# A nanobody on the helical surface of an LpdD-like protein

Let's begin with the surface our binder covers. It is a helical patch where nonpolar side chains lie among arginines and glutamates, and it belongs to an LpdD-like chaperone-like domain-containing protein from Clostridia.

Here is the target, which may be one domain of that protein: MAGDMIFERELSFSRLTVRLERLGGDWAVLLSGGHSPHIGCTVLAVPRPSLTGDGSLSVTSSVLNVTGHKDERLCRFLAETVCRKKNAVTVCCGGFHEDGITEAQIREVIMAVEEIGGSV

And here is our starting nanobody: QVQLVESGGGMVQPGGSLRLSCAASGFNIDDYLLSWVRRAPGKGPEWVSDIYLIFGVIWYADSVKGRFTISRDNAKNTLYLQMNSLKPEDTALYYCARSPTFLQKEYDHWGQGTQVTVSS

Co-folded model of the target and the binder:
């Protein structure tokens, strides 16, 4: 029943935003952040029963890349996490783009995305 | 059961090379943050390197950057640490460790370690 949700996390160098919007029984997720926000990747996640037959879910994903693989990993994580938790078809698009991003800054982005995934 | 088994340690002269292996069973290494951690005589644990395939990232401690390379072989479910230009300061017991998430800085499983000794 949760309606639309917006998660914002302040990083040392930027703000990361994840918006979740319900589309009937399905979900749309928008990832944005960094100096030049953009759509770098789109991931469609579809839930299916696990092959183990234990009632758990597995997820099948389809990926369309516009830019490098970094956005893919973030979008895939969010799409699959929401898909699994909501047992619903989920699309995630967007990305995080920061020219000259450092290793420490990448750690901040991953921590924020992982924390948001835990909160949905 | 979850197991991590390290191998490949030994004695080498300064400037030499070794490749350590960490064979994982009971889980898929692609799903977890995996780390190399070392413990020199009389010292506490020192983080060496991380690989987090969910997000496609690798990190190294400054002390090993440019000399050590972490990698994996998914078909063998095995993590590697290629150690080049070894120094006496690299002498330690090297462990492979697993973390469930990046947010938790505690390892939930360890190997037994493999000894690396760098001496004339």
């Amino acid at each position: 029943m949760a309606g639309d949700m917006i998660f914002e996390r302040e990083l040392s160098f930027s703000r990361l935003t994840v918006r979740l919007e319900r589309l009937g029984g399905d979900w749309a997720v928008l990832l944005s952040g960094g100096h030049s926000p953009h759509i770098g990747c789109t991931v469609l996640a579809v839930p299916r029963p696990s092959l183990t037959g234990d009632g758990s879910l597995s997820v099948t994903s389809s990926v369309l890349n516009v830019t490098g693989h970094k956005d893919e990993r973030l979008c895939r994580f969010l799409a699959e996490t929401v898909c699994r938790k909501k047992n619903a078809v989920t699309v995630c698009c967007g990305g995080f783009h920061e020219d000259g991003i450092t290793e420490a800054q990448i750690r901040e982005v991953i921590m924020a995305v992982e924390e948001i995934g835990g909160s949905v | 059961q979850v197991q991590l088994v390290e191998s490949g340690g030994g004695m080498v002269q300064p400037g030499g090379s070794l490749r350590l292996s960490c064979a994982a069973s009971g889980f898929n290494i692609d799903d977890y943050l995996l780390s190399w951690v070392r413990r020199a005589p009389g010292k506490g644990p020192e983080w060496v390197s991380d690989i987090y395939l969910i997000f496609g990232v690798i990190w190294y401690a400054d002390s090993v950057k440019g000399r050590f390379t972490i990698s994996r072989d998914n078909a063998k479910n095995t993590l590697y640490l290629q150690m080049n230009s070894l120094k006496p300061e690299d002498t330690a017991l090297y462990y492979c460790a697993r973390s469930p998430t990046f947010l938790q800085k505690e390892y939930d499983h360890w190997g037994q370690g493999t000894q690396v000794t760098v001496s004339s």

Residues are numbered sequentially along each chain, without an antibody numbering scheme. Every structure and every effect on binding that I describe is computed by a predictive model, and none is measured at the bench.

The nanobody makes contact mainly through two loops, CDR2 and CDR3. Each mutant is built on the best design so far and judged against it.

## CDR2 and the residues facing it

We start with D50→E in the binder, where the aspartate only grazes the target's R107. This form of the binder is predicted to grip the target about as tightly as before. The longer glutamate makes a salt bridge with R107, but the attraction may be offset by the cost of taking both charges away from water. We keep D50.

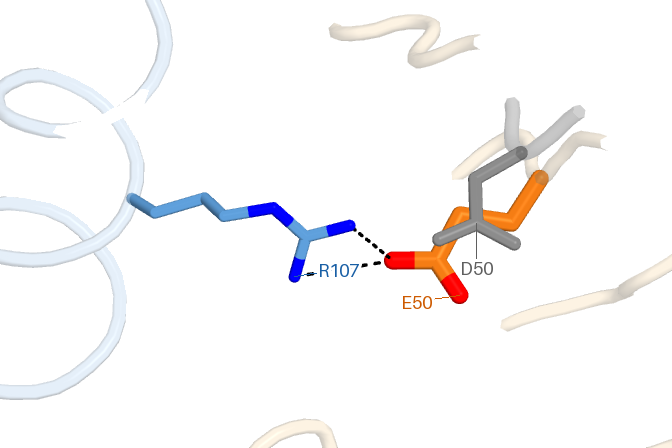
D50→E beside target R107, with the old side chain in gray, the new one in orange and the target's residue in blue. The close-ups each come from a single predicted structure, whose polar contacts are dashed; some don't hold up in repeat predictions, and the text doesn't count them.

D50→G removes that side chain, along with its light contact with target R107. Compared with the best design so far, it produces far looser predicted binding. The model finds no reliable placement for the binder, so we have no new contacts to inspect. Perhaps glycine leaves the base of the loop too flexible.

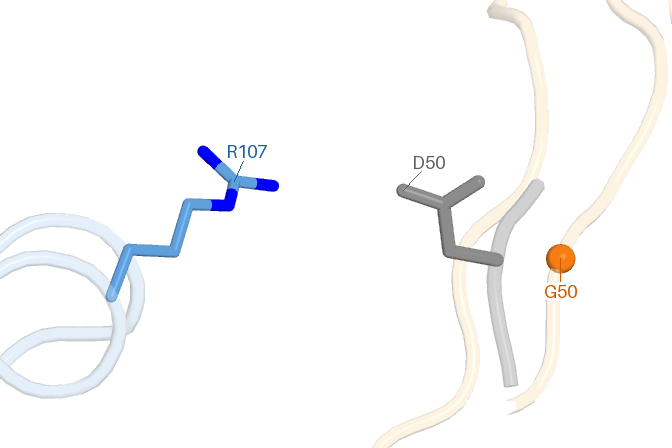
The binder's D50→G mutation, shown with target R107.

Next is L53→A, at a leucine that makes a backbone hydrogen bond with the target's R73. Here predicted binding suffers badly, and the pose becomes uncertain. Alanine can offer the same backbone bond, so I infer that a longer side chain contributes something more, possibly by covering the neighboring surface.

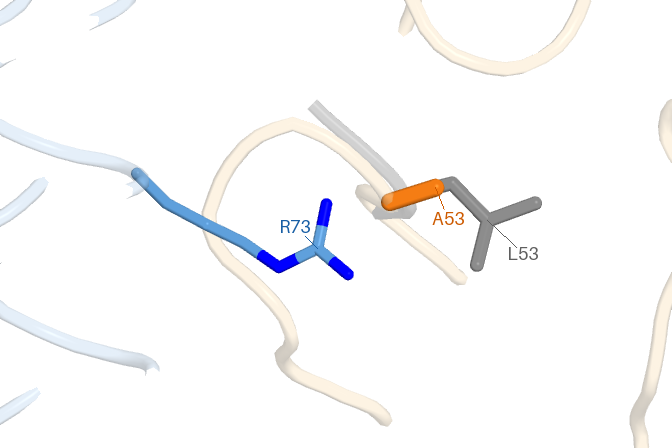
The binder's L53→A mutation, shown with target R73.

D50→K reverses the charge of the aspartate at the edge of target R107. What this does to modelled binding is weaken it, though less than glycine does. No dependable complex emerges. Repulsion between lysine and arginine is a plausible cause, and it fits with glutamate being tolerated here.

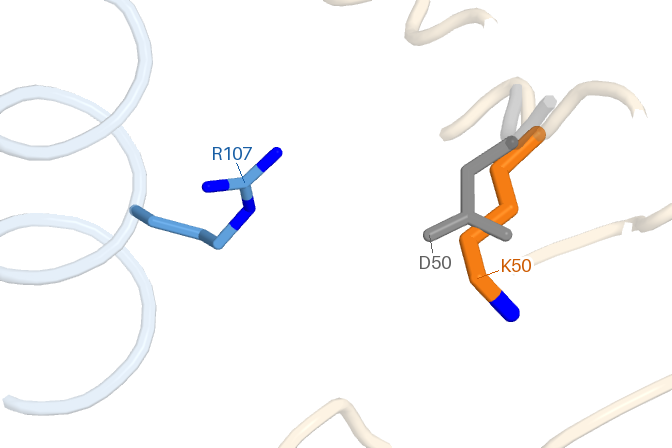
The binder's D50→K mutation, shown with target R107.

Now take W59→Q, at a tryptophan that lies against the target's E103, R107 and I110. Predicted binding after this mutation is greatly reduced, and the binder has no settled position. Glutamine probably cannot replace the broad ring that covers I110 and the carbon stems of the two charged residues.

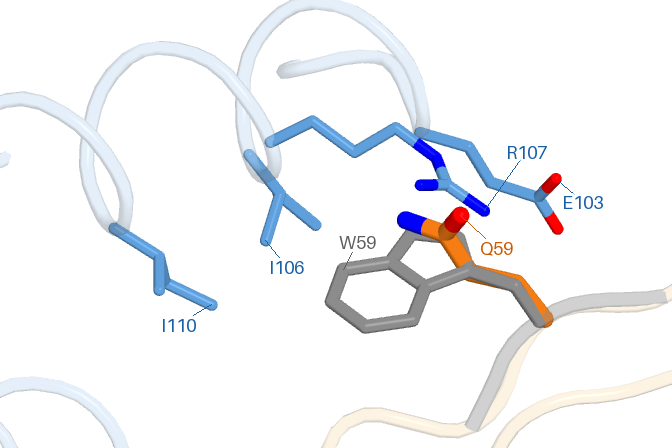
W59→Q laid onto the earlier design's pose, with target E103, I106, R107 and I110.

Y52→V replaces a tyrosine that hydrogen-bonds to the target's E114. For this mutant, the interface is computed to bind far worse. We cannot trust its pose, but valine is short and has no hydroxyl, so losing the link to E114 is a reasonable explanation.

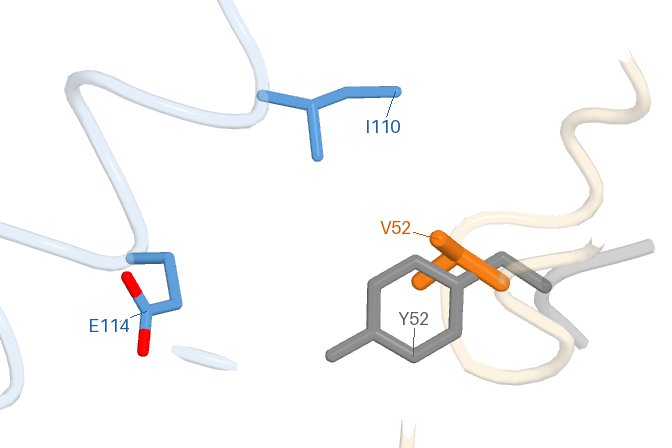
The binder's Y52→V mutation, shown with target I110 and E114.

With W59→Y, a different aromatic residue takes the tryptophan's place over target E103, R107 and I110. This form is expected to grip the target much less tightly, and again its placement is unclear. Together with the glutamine result, that suggests the size and shape of tryptophan matter. Our best design so far is still the starting one.

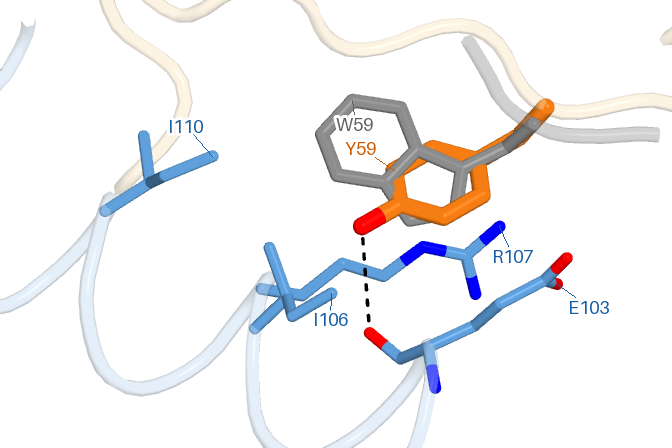
The binder's W59→Y mutation, shown with target E103, I106, R107 and I110.

## CDR3 against the helix bearing M111

Let's move to CDR3 and F102→H. The binder's phenylalanine rests on target R107 and M111 and makes a backbone hydrogen bond with E114. Set against the best design so far, histidine gives roughly equivalent predicted binding.

The backbone bond survives, while the residue now leans on target E114 and E115. Elsewhere, binder F55 gains contact with E114, and binder W59 hydrogen-bonds to the backbone of target E103. These gains may simply balance the lost packing, and we do not carry the mutation forward.

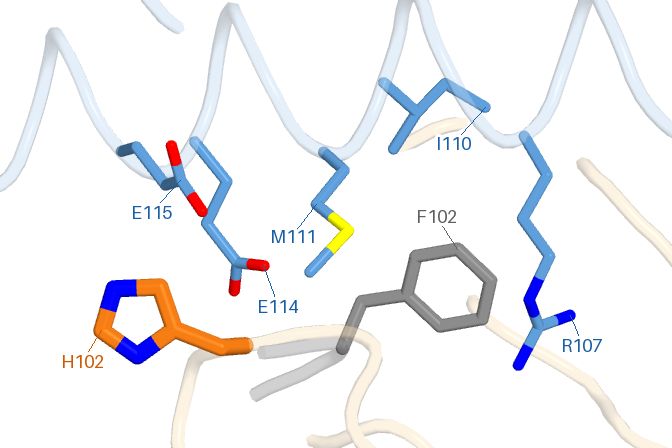
The binder's F102→H mutation, shown with target R107, I110, M111, E114 and E115.

F102→L swaps the same ring on target R107 and M111 for a branched aliphatic side chain. In this case, predicted binding improves. Leucine keeps both contacts and the backbone bond to E114, and it also reaches target I110, while binder F55 picks up contact with E114. Its compact shape probably fits more closely among these helical side chains. L102 joins the best design so far.

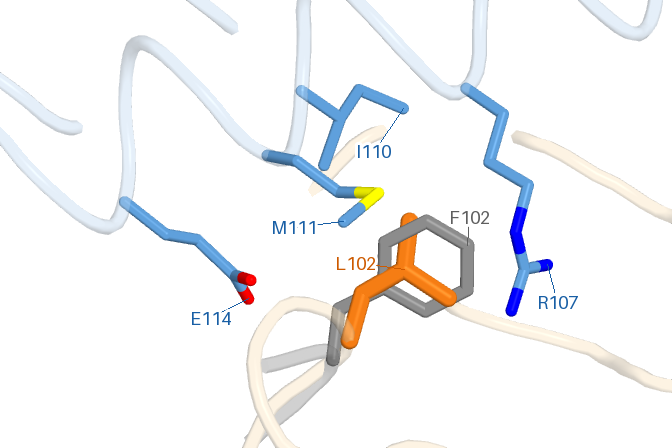
The binder's F102→L mutation, shown with target R107, I110, M111 and E114.

## Around the target's R73 and R107

Back in CDR2, L53→E puts a charge at the position that makes a backbone hydrogen bond with target R73. Its effect on modelled binding is to strengthen it. The backbone bond remains, and the glutamate adds a salt bridge to the same arginine. Unlike alanine, it preserves a long side chain, and unlike leucine, it offers a complementary charge, which likely explains the gain. We carry E53 forward with L102.

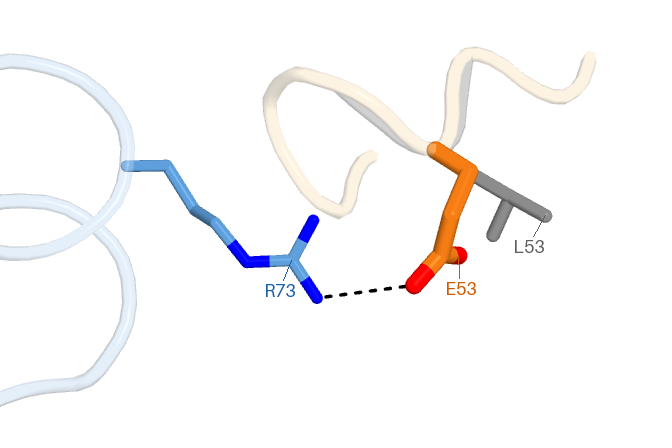
The binder's L53→E mutation, shown with target R73.

S99→R changes a CDR3 serine that has no consistent contact with the target. Binding after this mutation is predicted to be better. Yet the arginine makes no consistent contact either, so direct contacts do not explain the result.

Nearby, binder L103 loses its backbone hydrogen bond with target E114, and binder K105 no longer sits close to the similarly charged target R107. A loop adjustment that eases this repulsion is one possibility. The best design so far now carries L53→E/S99→R/F102→L.

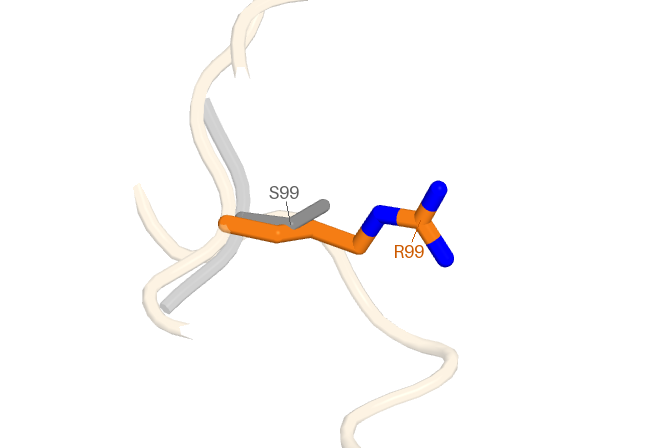
The binder's S99→R mutation, with no target residue close enough to be drawn.

Next comes I54→D, at an isoleucine that, in this design, also makes a backbone hydrogen bond with target R73. For this mutant, the computed interface binds far worse, and no convincing pose remains. In the starting design, I54 lies against target F77, so I suspect these surroundings are too nonpolar for a short, charged side chain, even with an arginine nearby. We keep I54.

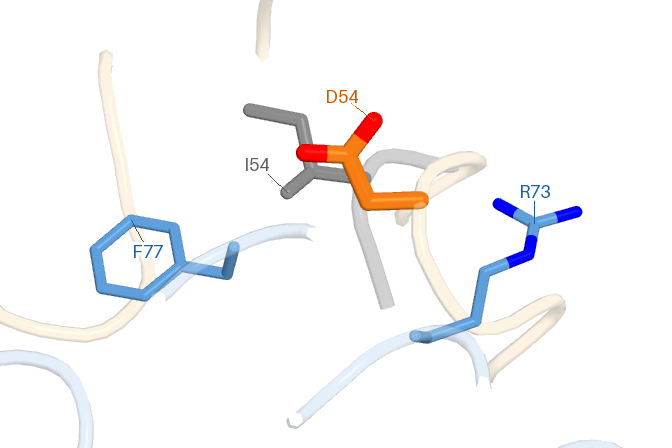
I54→D laid onto the earlier design's pose, with target R73 and F77.

## Along the target helix from R107 to E114

Consider L102→N. The binder's leucine touches target R107, I110 and M111, with a backbone hydrogen bond to E114. The asparagine form is predicted to hold the target far less tightly.

It keeps the backbone bond and the M111 contact, and it hydrogen-bonds to R107, but it no longer packs against R107 or I110. Binder Y52 now touches I110, and binder T101 loses contact with E114. Apparently, a new polar bond is poor compensation for leucine's nonpolar fit.

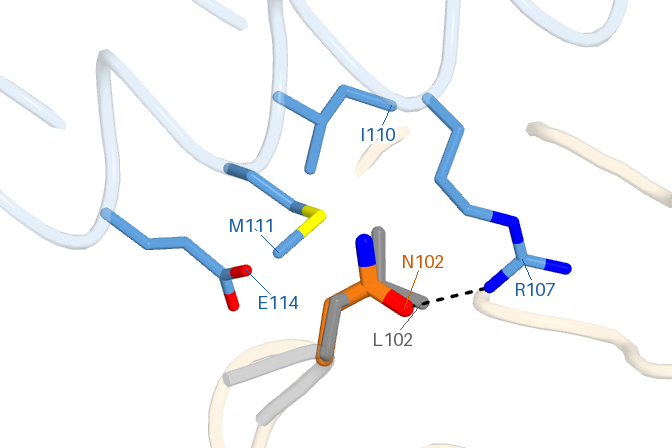
The binder's L102→N mutation, shown with target R107, I110, M111 and E114.

L102→H places a polar ring where leucine meets target R107, I110 and M111. Compared with the best design so far, it produces much looser binding in the model.

Histidine hydrogen-bonds to R107, packs against R107 and M111, and retains the backbone bond to E114. It misses I110, which binder Y52 again contacts, and that loss may contribute. Remember that histidine's earlier tie is with phenylalanine, whereas here it competes with leucine in a changed design.

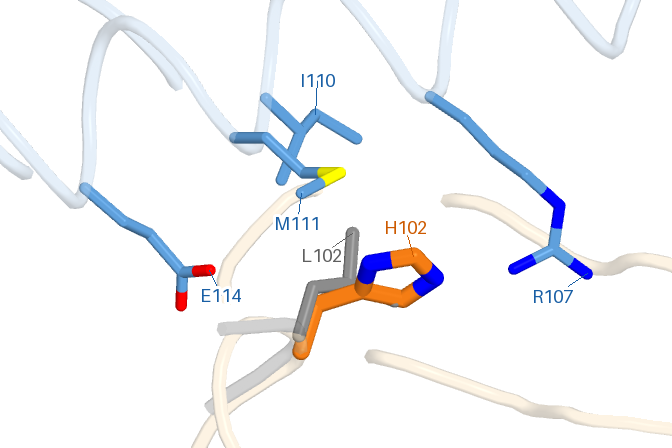
The binder's L102→H mutation, shown with target R107, I110, M111 and E114.

L102→F puts the starting residue back in leucine's place on target R107, I110 and M111. With this mutation, predicted binding suffers greatly. Phenylalanine touches all the same residues and keeps the backbone bond to E114, so the contacts alone do not explain the drop. I infer that a flat ring fits less well than a branched chain, and L102 stays.

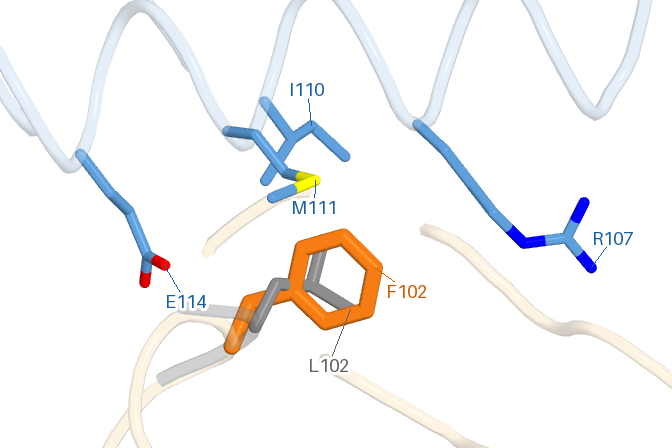
The binder's L102→F mutation, shown with target R107, I110, M111 and E114.

Y52→E replaces the CDR2 tyrosine, which now both hydrogen-bonds to target E114 and rests against it. What this does to computed binding is weaken it severely, leaving the pose unresolved. Like valine, glutamate gives up the ring and its hydroxyl, and it may also repel E114. We keep Y52.

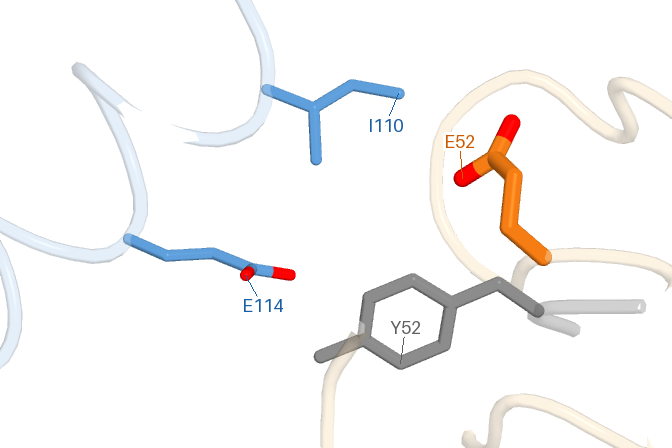
The binder's Y52→E mutation, shown with target I110 and E114.

## The interface as a whole

The best design overall is L53→E/S99→R/F102→L. It is predicted to bind far better than the starting nanobody, and its interface is modelled with confidence.

Here is its sequence: QVQLVESGGGMVQPGGSLRLSCAASGFNIDDYLLSWVRRAPGKGPEWVSDIYEIFGVIWYADSVKGRFTISRDNAKNTLYLQMNSLKPEDTALYYCARRPTLLQKEYDHWGQGTQVTVSS

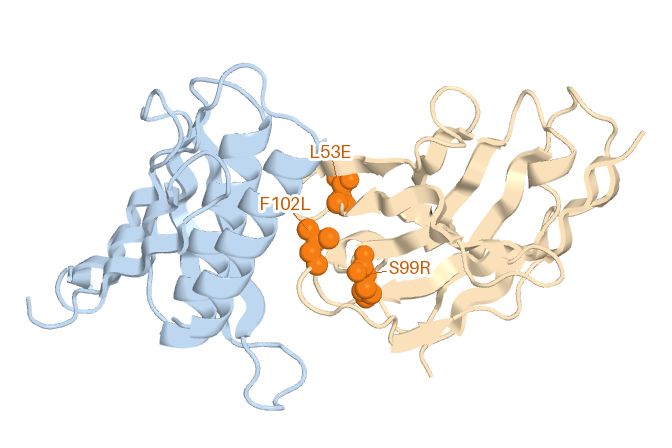
The whole final complex, with the target in pale blue, the binder in pale orange and the side chains that differ from the start as orange spheres.

So what does this target want from a binder? In CDR2, the predictions favor tyrosine at 52 to bond with target E114, glutamate at 53 to pair with target R73, and tryptophan at 59 to cover target E103, R107 and I110. In CDR3, they favor a compact, nonpolar leucine at 102 against target R107, I110 and M111. They also prefer arginine to serine at 99, probably for an indirect reason.

Other binder residues complete the modelled interface, though no mutant tests them. F55 lies across target R73, L74, F77, I110 and E114, while V57 touches I110 and the framework's K65 pairs with E103. Binder T101 meets target E114, and L103 covers M111, E114 and E115.

The predictions argue against shrinking the binder's aromatic residues at 52 and 59, against glycine or lysine at 50, against alanine at 53 and aspartate at 54, and against trading leucine at 102 for a polar or aromatic side chain. Above all, they favor keeping well-fitted nonpolar packing on the helices and placing a complementary charge beside it, at the target's R73.